A methionine lies exposed on a helix in the middle of this site, with leucines and isoleucines nearby and acidic side chains toward the edges. The target is a ParE-like toxin from a type II ParDE toxin-antitoxin system of Anaeroplasma, possibly one domain of the full protein, and the binder is a nanobody. All structures and effects described here are computed, and none has been confirmed by experiment.

Target sequence: MIYSYELTDLVIKDIDDTLNYISNKLCNKKAAIDLMNNIEACINNICAFPLSYSNCNYYLIKDDSIRHAVIKNYILVFKIYDNKIIFLRFKYSKQNKIL

Starting nanobody: QVQLVESGGGLVQAGGSLRLSCAVSGRIPRIYGAGWFRQAPGKEREFVATISWSGGFTLYADSVKGRFTISRDTAKNMVFLQMNSLKIEDTALYYCAVQVRFRLSGVFEPGGYDYWGQGTQVTVSS

Predicted complex (target, then binder):
Amino acid sequence: MIYSYELTDLVIKDIDDTLNYISNKLCNKKAAIDLMNNIEACINNICAFPLSYSNCNYYLIKDDSIRHAVIKNYILVFKIYDNKIIFLRFKYSKQNKIL
Amino acid sequence: QVQLVESGGGLVQAGGSLRLSCAVSGRIPRIYGAGWFRQAPGKEREFVATISWSGGFTLYADSVKGRFTISRDTAKNMVFLQMNSLKIEDTALYYCAVQVRFRLSGVFEPGGYDYWGQGTQVTVSS
């Protein structure tokens, strides 16, 4: 069963800002295209298997419905609500255990 | 439901400029992005430029980067393509297209867009 989904204005802006930075500021169109493909594949997989992703403490608030997926150096934060996925944020994850 | 009408094409001398406009009308759902494609006689339709509807993300084909600028006016539901330093190779039928479903990986392909205009001819002469 595939969940329907919604994108918040914030997550759309997060994604747009990131892609624009990579493509235009870093002048790396290929990396931006690769990230676009990875984000879309991740969204599709989340909608198919949302419970396979770990709970997320990005907001520093325990909420079992909020989970995250790792995409390269970024995280995509989403919430499971009824039978729908709500994508909340897309942020650079400084890997040294930024939680 | 959704109709797109391009305008602003025409005949222009090499090195010149044109500004294409695309008006989006009808029962317009949420637009996630817009793009311009072009098709020269005997060739496949090719990607020119894309813009997210928020305006924060733009991409251009390598052949037009630095010369063309895509923009949009969300209040008027319009999409624009400013074309500078035109070359003979830019001669083509130019199409605008919009996305009403969120799609990232498809922005370079015609199949990534949901509604299309009929096209406006740009002819660049030497």

Numbering is sequential along each chain, not by an antibody scheme. At the start, the binder's CDR1 meets target Asp9 and Ile12, CDR2 lies across target Asp16, Leu19 and Met36, and CDR3 runs from target Leu7 past Met36 to Glu40. Every change is in the binder, and each candidate is compared with the working design, the best so far.

## Candidate 1: position 54

With p.Ser54Gln in CDR2, predicted binding is essentially unchanged. The serine's hydrogen bond to target Asp16 gives way to glutamine packing against target Ile12, apparently an even trade. Ser54 stays.

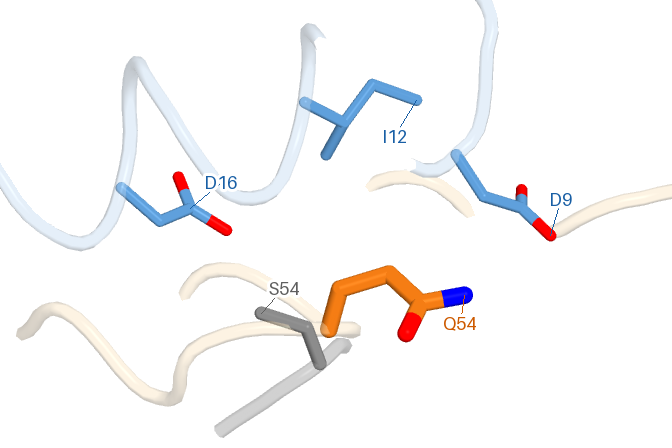
The p.Ser54Gln change near target Asp9, Ile12 and Asp16, with the old side chain gray, the new one orange and target residues blue. Each close-up shows one of several predicted models, with close polar atoms joined by dashes; some don't hold up in repeat predictions, and the text doesn't count them.

## Candidate 2: positions 57, 59 and 105

The set p.Phe57Met + p.Leu59Gln + p.Ser105Pro is expected to reduce affinity sharply. No reliable complex emerges, so the cause is uncertain. Binder Phe57 and Leu59 normally cover target Met36, while Ser105 hydrogen-bonds to target Glu40, which proline cannot do as a donor.

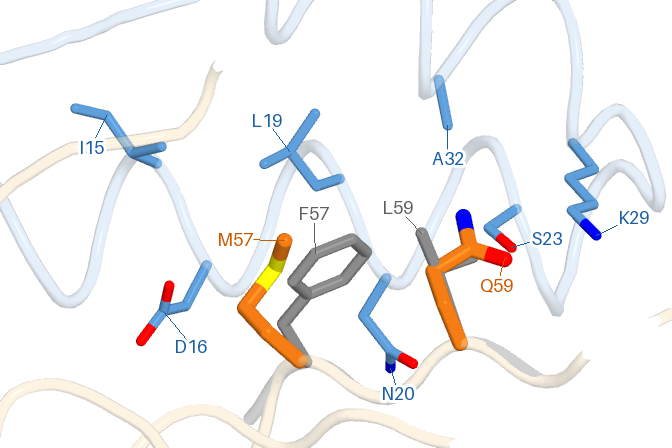
The p.Phe57Met + p.Leu59Gln changes, overlaid on the earlier pose, near target Leu19, Asn20 and Lys29.

## Candidate 3: position 102

Predicted binding is stronger with p.Phe102Trp in CDR3. Tryptophan keeps the phenylalanine's contacts with target Leu7, Ile15 and Ile43 and also reaches Ile12. The larger ring probably covers this hydrophobic patch more fully. This becomes the working design.

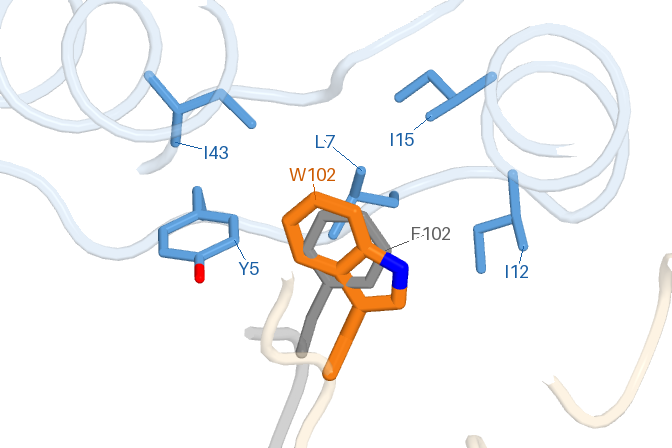
The p.Phe102Trp change among target Leu7, Ile12, Ile15 and Ile43.

## Candidate 4: positions 30, 32 and 57

For p.Arg30Val + p.Tyr32Phe + p.Phe57Val, predicted binding is far weaker, and the complex cannot be placed with confidence. Valine cannot reproduce the salt bridge from binder Arg30 to target Asp9, and it offers less surface than Phe57 to target Leu19 and Met36. Either loss could matter.

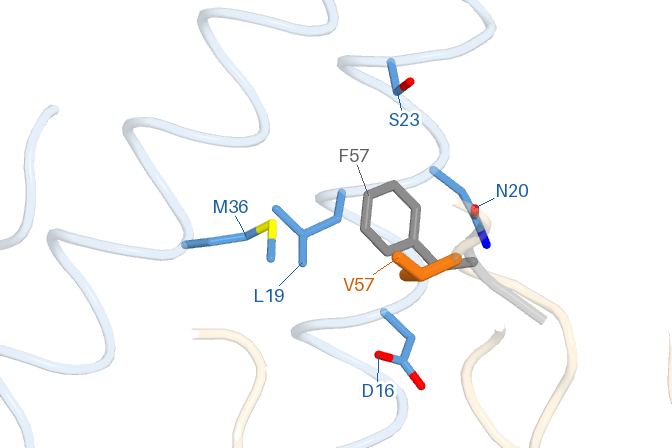
The p.Phe57Val change, overlaid on the earlier pose, near target Leu19, Asn20 and Met36.

## Candidate 5: positions 99, 102 and 103

Combining p.Gln99Leu + p.Trp102Phe + p.Arg103Pro weakens predicted binding. Position 99 has no consistent target contact either way. Phe102 gains a backbone hydrogen bond to target Tyr5 but loses target Ile43, which Pro103 now touches along with target Ile39 and Glu40. Undoing the tryptophan plausibly contributes, given candidate 3.

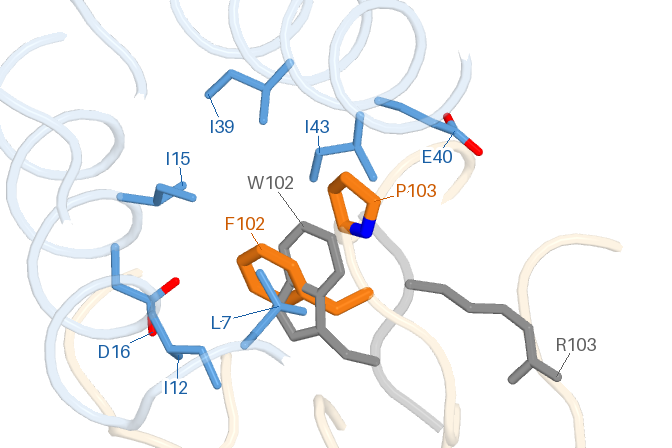
The p.Trp102Phe + p.Arg103Pro changes near target Leu7, Ile15, Glu40 and Ile43.

## Candidate 6: positions 52, 56 and 103

Predicted binding is reduced by p.Ser52Arg + p.Gly56Thr + p.Arg103Pro. Arg52 rests against target Asp16 without forming a salt bridge, and the hydrogen bonds from binder Ser52 and Gly55 to that aspartate disappear. Thr56 only grazes the target, and Pro103 leans on target Glu40. Poorer bonding around the aspartate may be the cost.

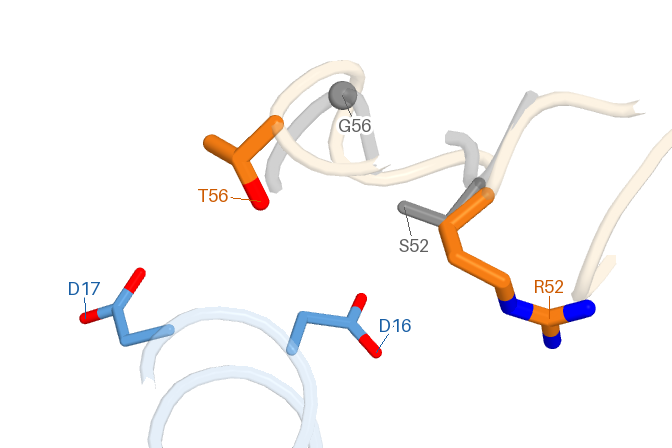
The p.Ser52Arg + p.Gly56Thr changes beside target Asp16 and Asp17.

## Candidate 7: positions 102, 103 and 105

Together, p.Trp102Leu + p.Arg103Lys + p.Ser105Thr are expected to reduce affinity. Leu102 retains only target Leu7, letting go of Ile12, Ile15 and Ile43. Lys103 stays as peripheral as the arginine, and Thr105 keeps the hydrogen bonds to target Glu40. The uncovered hydrophobic patch is the likeliest explanation.

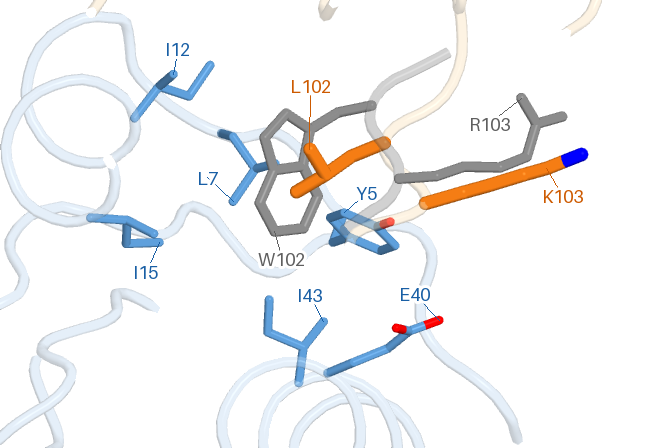
The p.Trp102Leu + p.Arg103Lys changes near target Leu7, Ile15, Glu40 and Ile43.

## Candidate 8: positions 30, 52 and 54

Predicted binding falls steeply with p.Arg30Thr + p.Ser52Val + p.Ser54Trp, and the model finds no dependable binding arrangement. The set removes the charge facing target Asp9 and the serine hydroxyls facing target Asp16, so both acids may lack partners.

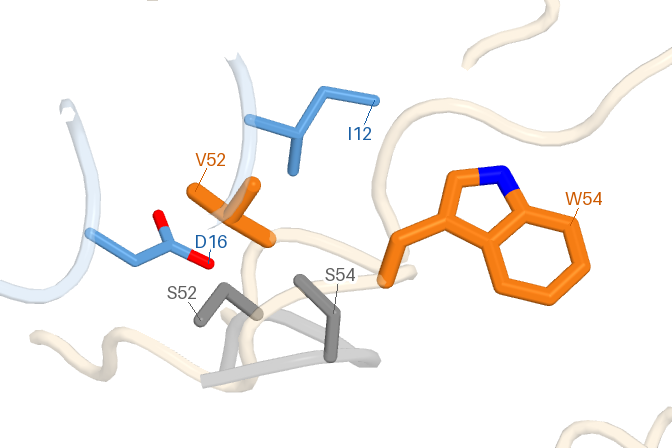
The p.Ser52Val + p.Ser54Trp changes near target Ile12 and Asp16.

## Candidate 9: position 103

On its own, p.Arg103Tyr gives weaker predicted binding. The arginine only brushes target Glu40, the tyrosine makes no lasting contact, and binder Leu104 loses target Ile15. Direct contacts explain little here, though a positive charge near the glutamate may help.

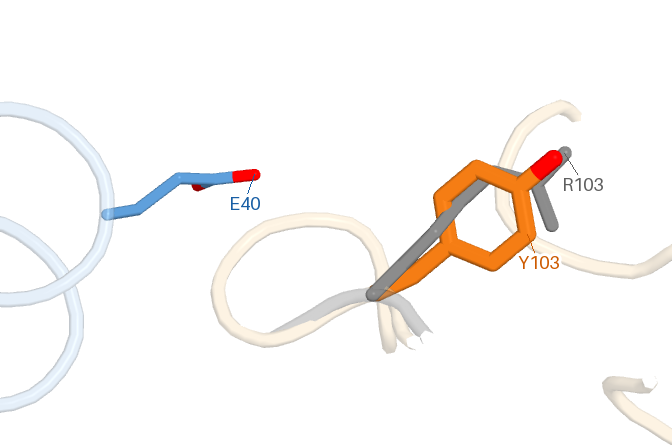
The p.Arg103Tyr change near target Glu40.

## Candidate 10: positions 52, 57 and 59

Although chemically conservative, p.Ser52Thr + p.Phe57Tyr + p.Leu59Val greatly reduces predicted binding and leaves the pose uncertain. The original residues bond to target Asp16 and cover target Leu19, Lys29 and Met36. Added branching, an extra hydroxyl or a shorter reach could each disturb that fit.

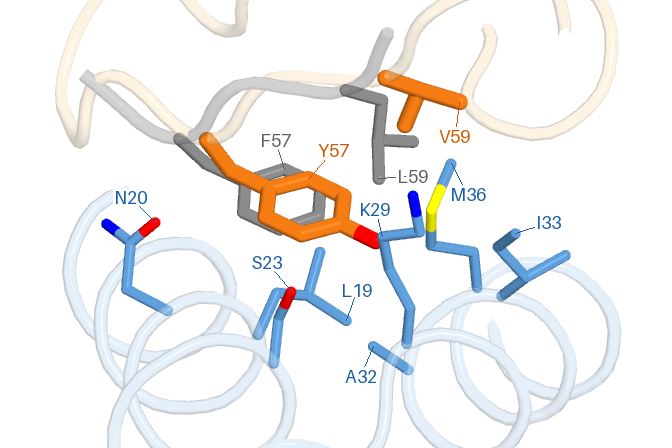
The p.Phe57Tyr + p.Leu59Val changes near target Leu19, Lys29 and Met36.

## Candidate 11: position 55

The CDR2 change p.Gly55Trp is expected to reduce affinity. Tryptophan lies against target Lys13 and Asp16, but the hydrogen bonds to that aspartate from the Gly55 backbone and binder Ser54 are lost. This turn may depend on glycine's backbone freedom.

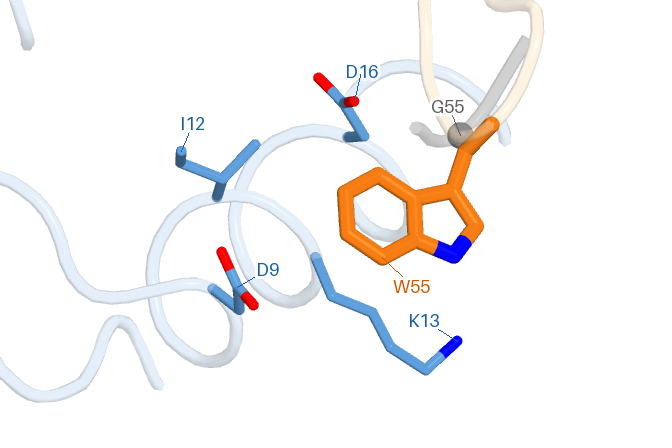
The p.Gly55Trp change beside target Lys13 and Asp16.

## Candidate 12: position 104

With p.Leu104Gly in CDR3, predicted binding is much stronger. Glycine gives up the leucine's packing on target Ile15, Met36 and Ile39 but keeps the backbone hydrogen bond to target Glu40. The binder shifts: its Arg30 and Tyr32 now hydrogen-bond to the backbone of target Leu7, and Arg30 gains a salt bridge to target Glu6. Despite its hydrophobic contacts, the leucine seems to have obstructed a better fit. Gly104 joins the working design.

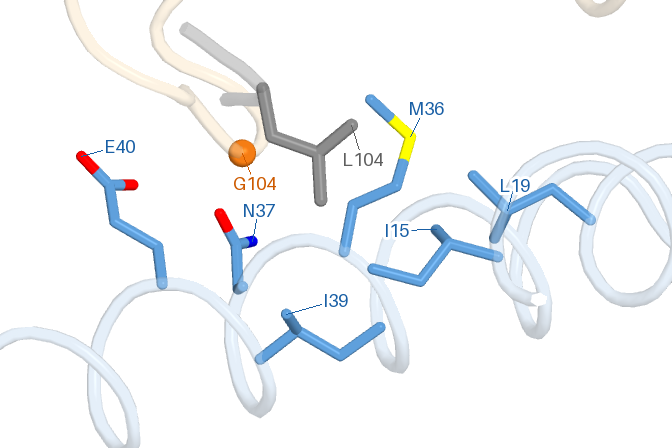
The p.Leu104Gly change near target Ile15, Met36, Ile39 and Glu40.

## Candidate 13: position 56

Predicted binding holds about level with p.Gly56Ser. The serine keeps the backbone hydrogen bond to target Asn20 and adds a bond to target Asp16, perhaps worth little more than the bond to water it replaces. The working design keeps Gly56.

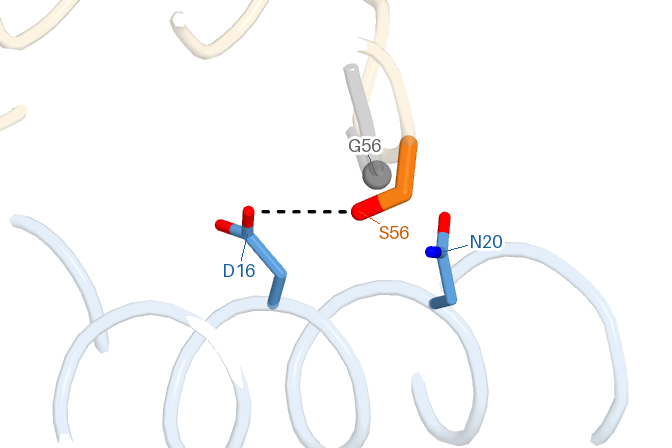
The p.Gly56Ser change beside target Asp16 and Asn20.

## Candidate 14: position 32

In CDR1, p.Tyr32Leu makes predicted binding weaker. Leucine still touches target Leu7 and Ile12 but has no hydroxyl to bond to the Leu7 backbone, and binder Arg30 loses target Glu6. Hydrophobic contact alone appears insufficient here.

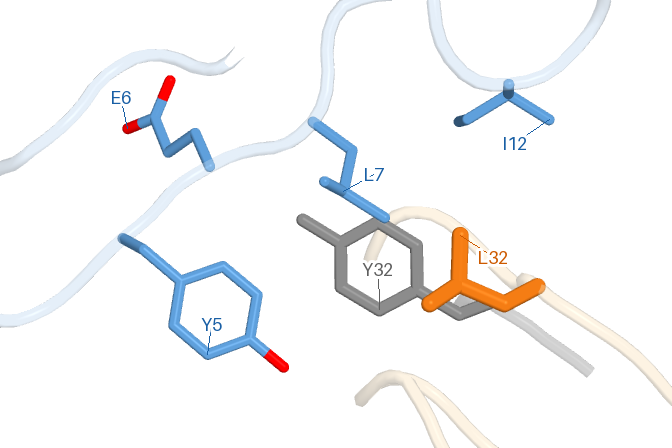
The p.Tyr32Leu change near target Glu6, Leu7 and Ile12.

## Candidate 15: positions 52, 54 and 56

The set p.Ser52Ile + p.Ser54Arg + p.Gly56Ser is expected to enhance affinity. Positions 52 and 54 give up their hydrogen bonds to target Asp16: Ile52 packs against it, and Arg54 forms a salt bridge with target Asp9. Ser56 and the backbone of binder Phe57 now bond to the aspartate the serines left, and Ser56 also bonds to target Asn20. Since Ser56 alone made little difference, the gain probably needs at least one of the other changes. All three enter the working design.

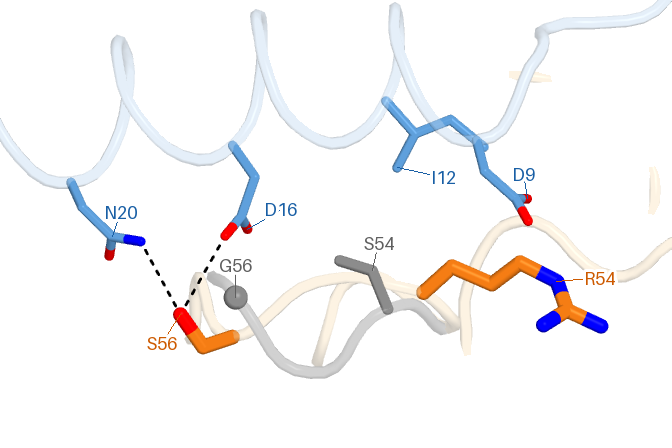
The p.Ser54Arg + p.Gly56Ser changes near target Asp9, Asp16 and Asn20.

## Candidate 16: positions 32, 55 and 102

Predicted binding is far weaker for p.Tyr32Asn + p.Gly55Ala + p.Trp102Val, with no trustworthy complex to inspect. The set removes the tyrosine at target Leu7, the glycine in the CDR2 turn and the tryptophan spanning target Tyr5 to Ile43. Each position has looked sensitive before, but their shares cannot be separated.

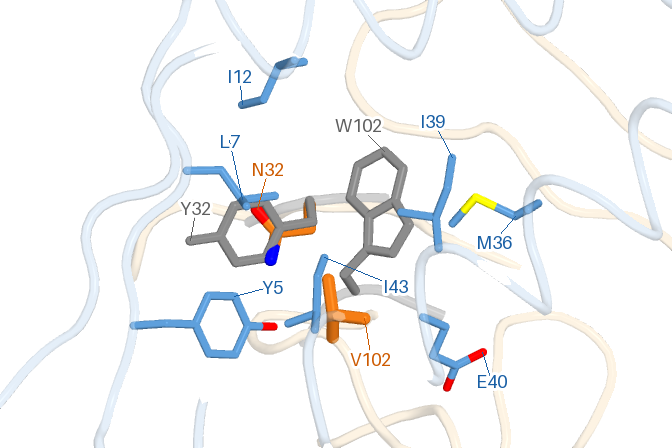
The p.Tyr32Asn + p.Trp102Val changes near target Tyr5, Leu7, Ile12 and Ile43.

## Candidate 17: position 104

Introducing p.Gly104Phe reduces predicted binding. The ring settles on target Ile33 and Met36, and the backbone bond to target Glu40 survives. However, binder Trp102 loses target Ile39, and binder Arg103 loses a salt bridge it has by now formed with target Glu40. As with leucine, bulk here seems to displace more useful contacts.

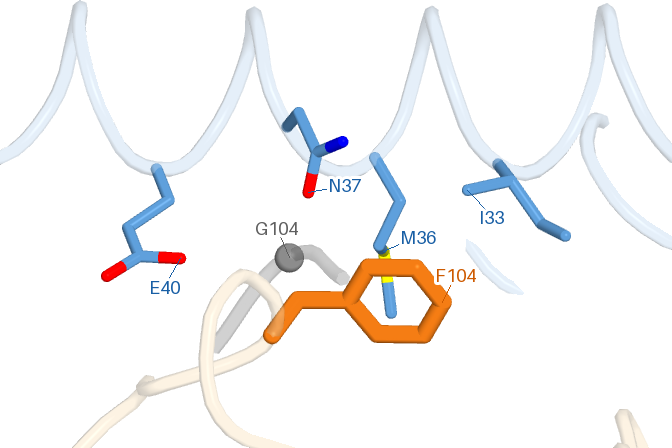
The p.Gly104Phe change near target Ile33, Met36 and Glu40.

## Candidate 18: positions 52, 56 and 105

With p.Ile52Val + p.Ser56Asn + p.Ser105Tyr, predicted binding is about the same. Val52 barely reaches target Asp16, and Asn56 keeps only a backbone bond to it. Tyr105 adds packing on target Ile33 and a hydrogen bond to target Asp34, which may offset those losses. The working design stands.

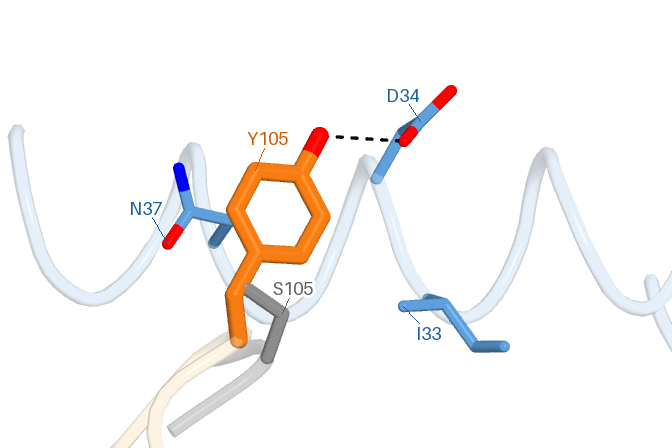
The p.Ser105Tyr change near target Ile33, Asp34 and Asn37.

## Candidate 19: position 55

Predicted binding is weaker with p.Gly55Asn. The glycine only skims target Asp16, and the asparagine finds no stable partner. Binder Arg54 loses its salt bridge to target Asp9, and Ser56 its backbone bond to target Asp16. As with tryptophan, a side chain here seems to disturb its neighbors in the turn.

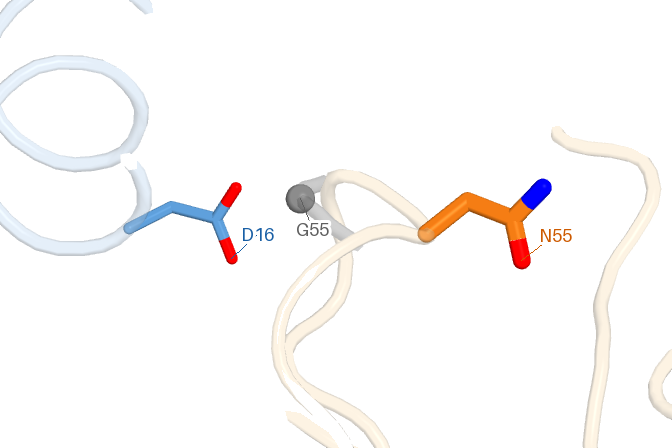
The p.Gly55Asn change near target Asp16.

## The design and its site

The best design is candidate 15, which carries p.Ser52Ile + p.Ser54Arg + p.Gly56Ser + p.Phe102Trp + p.Leu104Gly. Its predicted binding is far stronger than that of the starting nanobody, and its interface is modelled with confidence.

Final sequence: QVQLVESGGGLVQAGGSLRLSCAVSGRIPRIYGAGWFRQAPGKEREFVATIIWRGSFTLYADSVKGRFTISRDTAKNMVFLQMNSLKIEDTALYYCAVQVRWRGSGVFEPGGYDYWGQGTQVTVSS

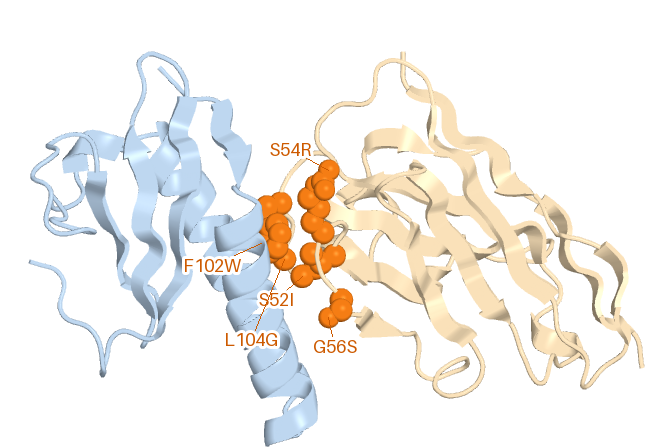
The whole final complex, with the target pale blue, the binder pale orange and the side chains that differ from the start as orange spheres.

In CDR3, the predictions favor tryptophan at 102, covering target Tyr5, Leu7, Ile15, Ile39 and Ile43. They favor arginine at 103 and glycine at 104, which meet target Glu40 through charge and backbone respectively. Binder Val107 and Phe108 cover target Met36 and Ile33 but are untested.

In CDR1 and CDR2, they favor tyrosine at 32, which both packs on target Leu7 and bonds to its backbone, and glycine at 55. Less certain, because the evidence comes mostly from combined changes, are arginines at 30 and 54 facing target Asp9, a small hydrogen-bonding residue at 56 facing target Asp16 and Asn20, and Phe57 and Leu59 over target Met36. Positions 52 and 105 appear to allow some variation.

The predictions argue against shrinking the ring at 102, adding bulk at 104, replacing Gly55, or giving up the hydroxyl-bearing ring at 32. On this target, they reward a side chain only when its contacts leave the neighboring packing and hydrogen bonds well placed.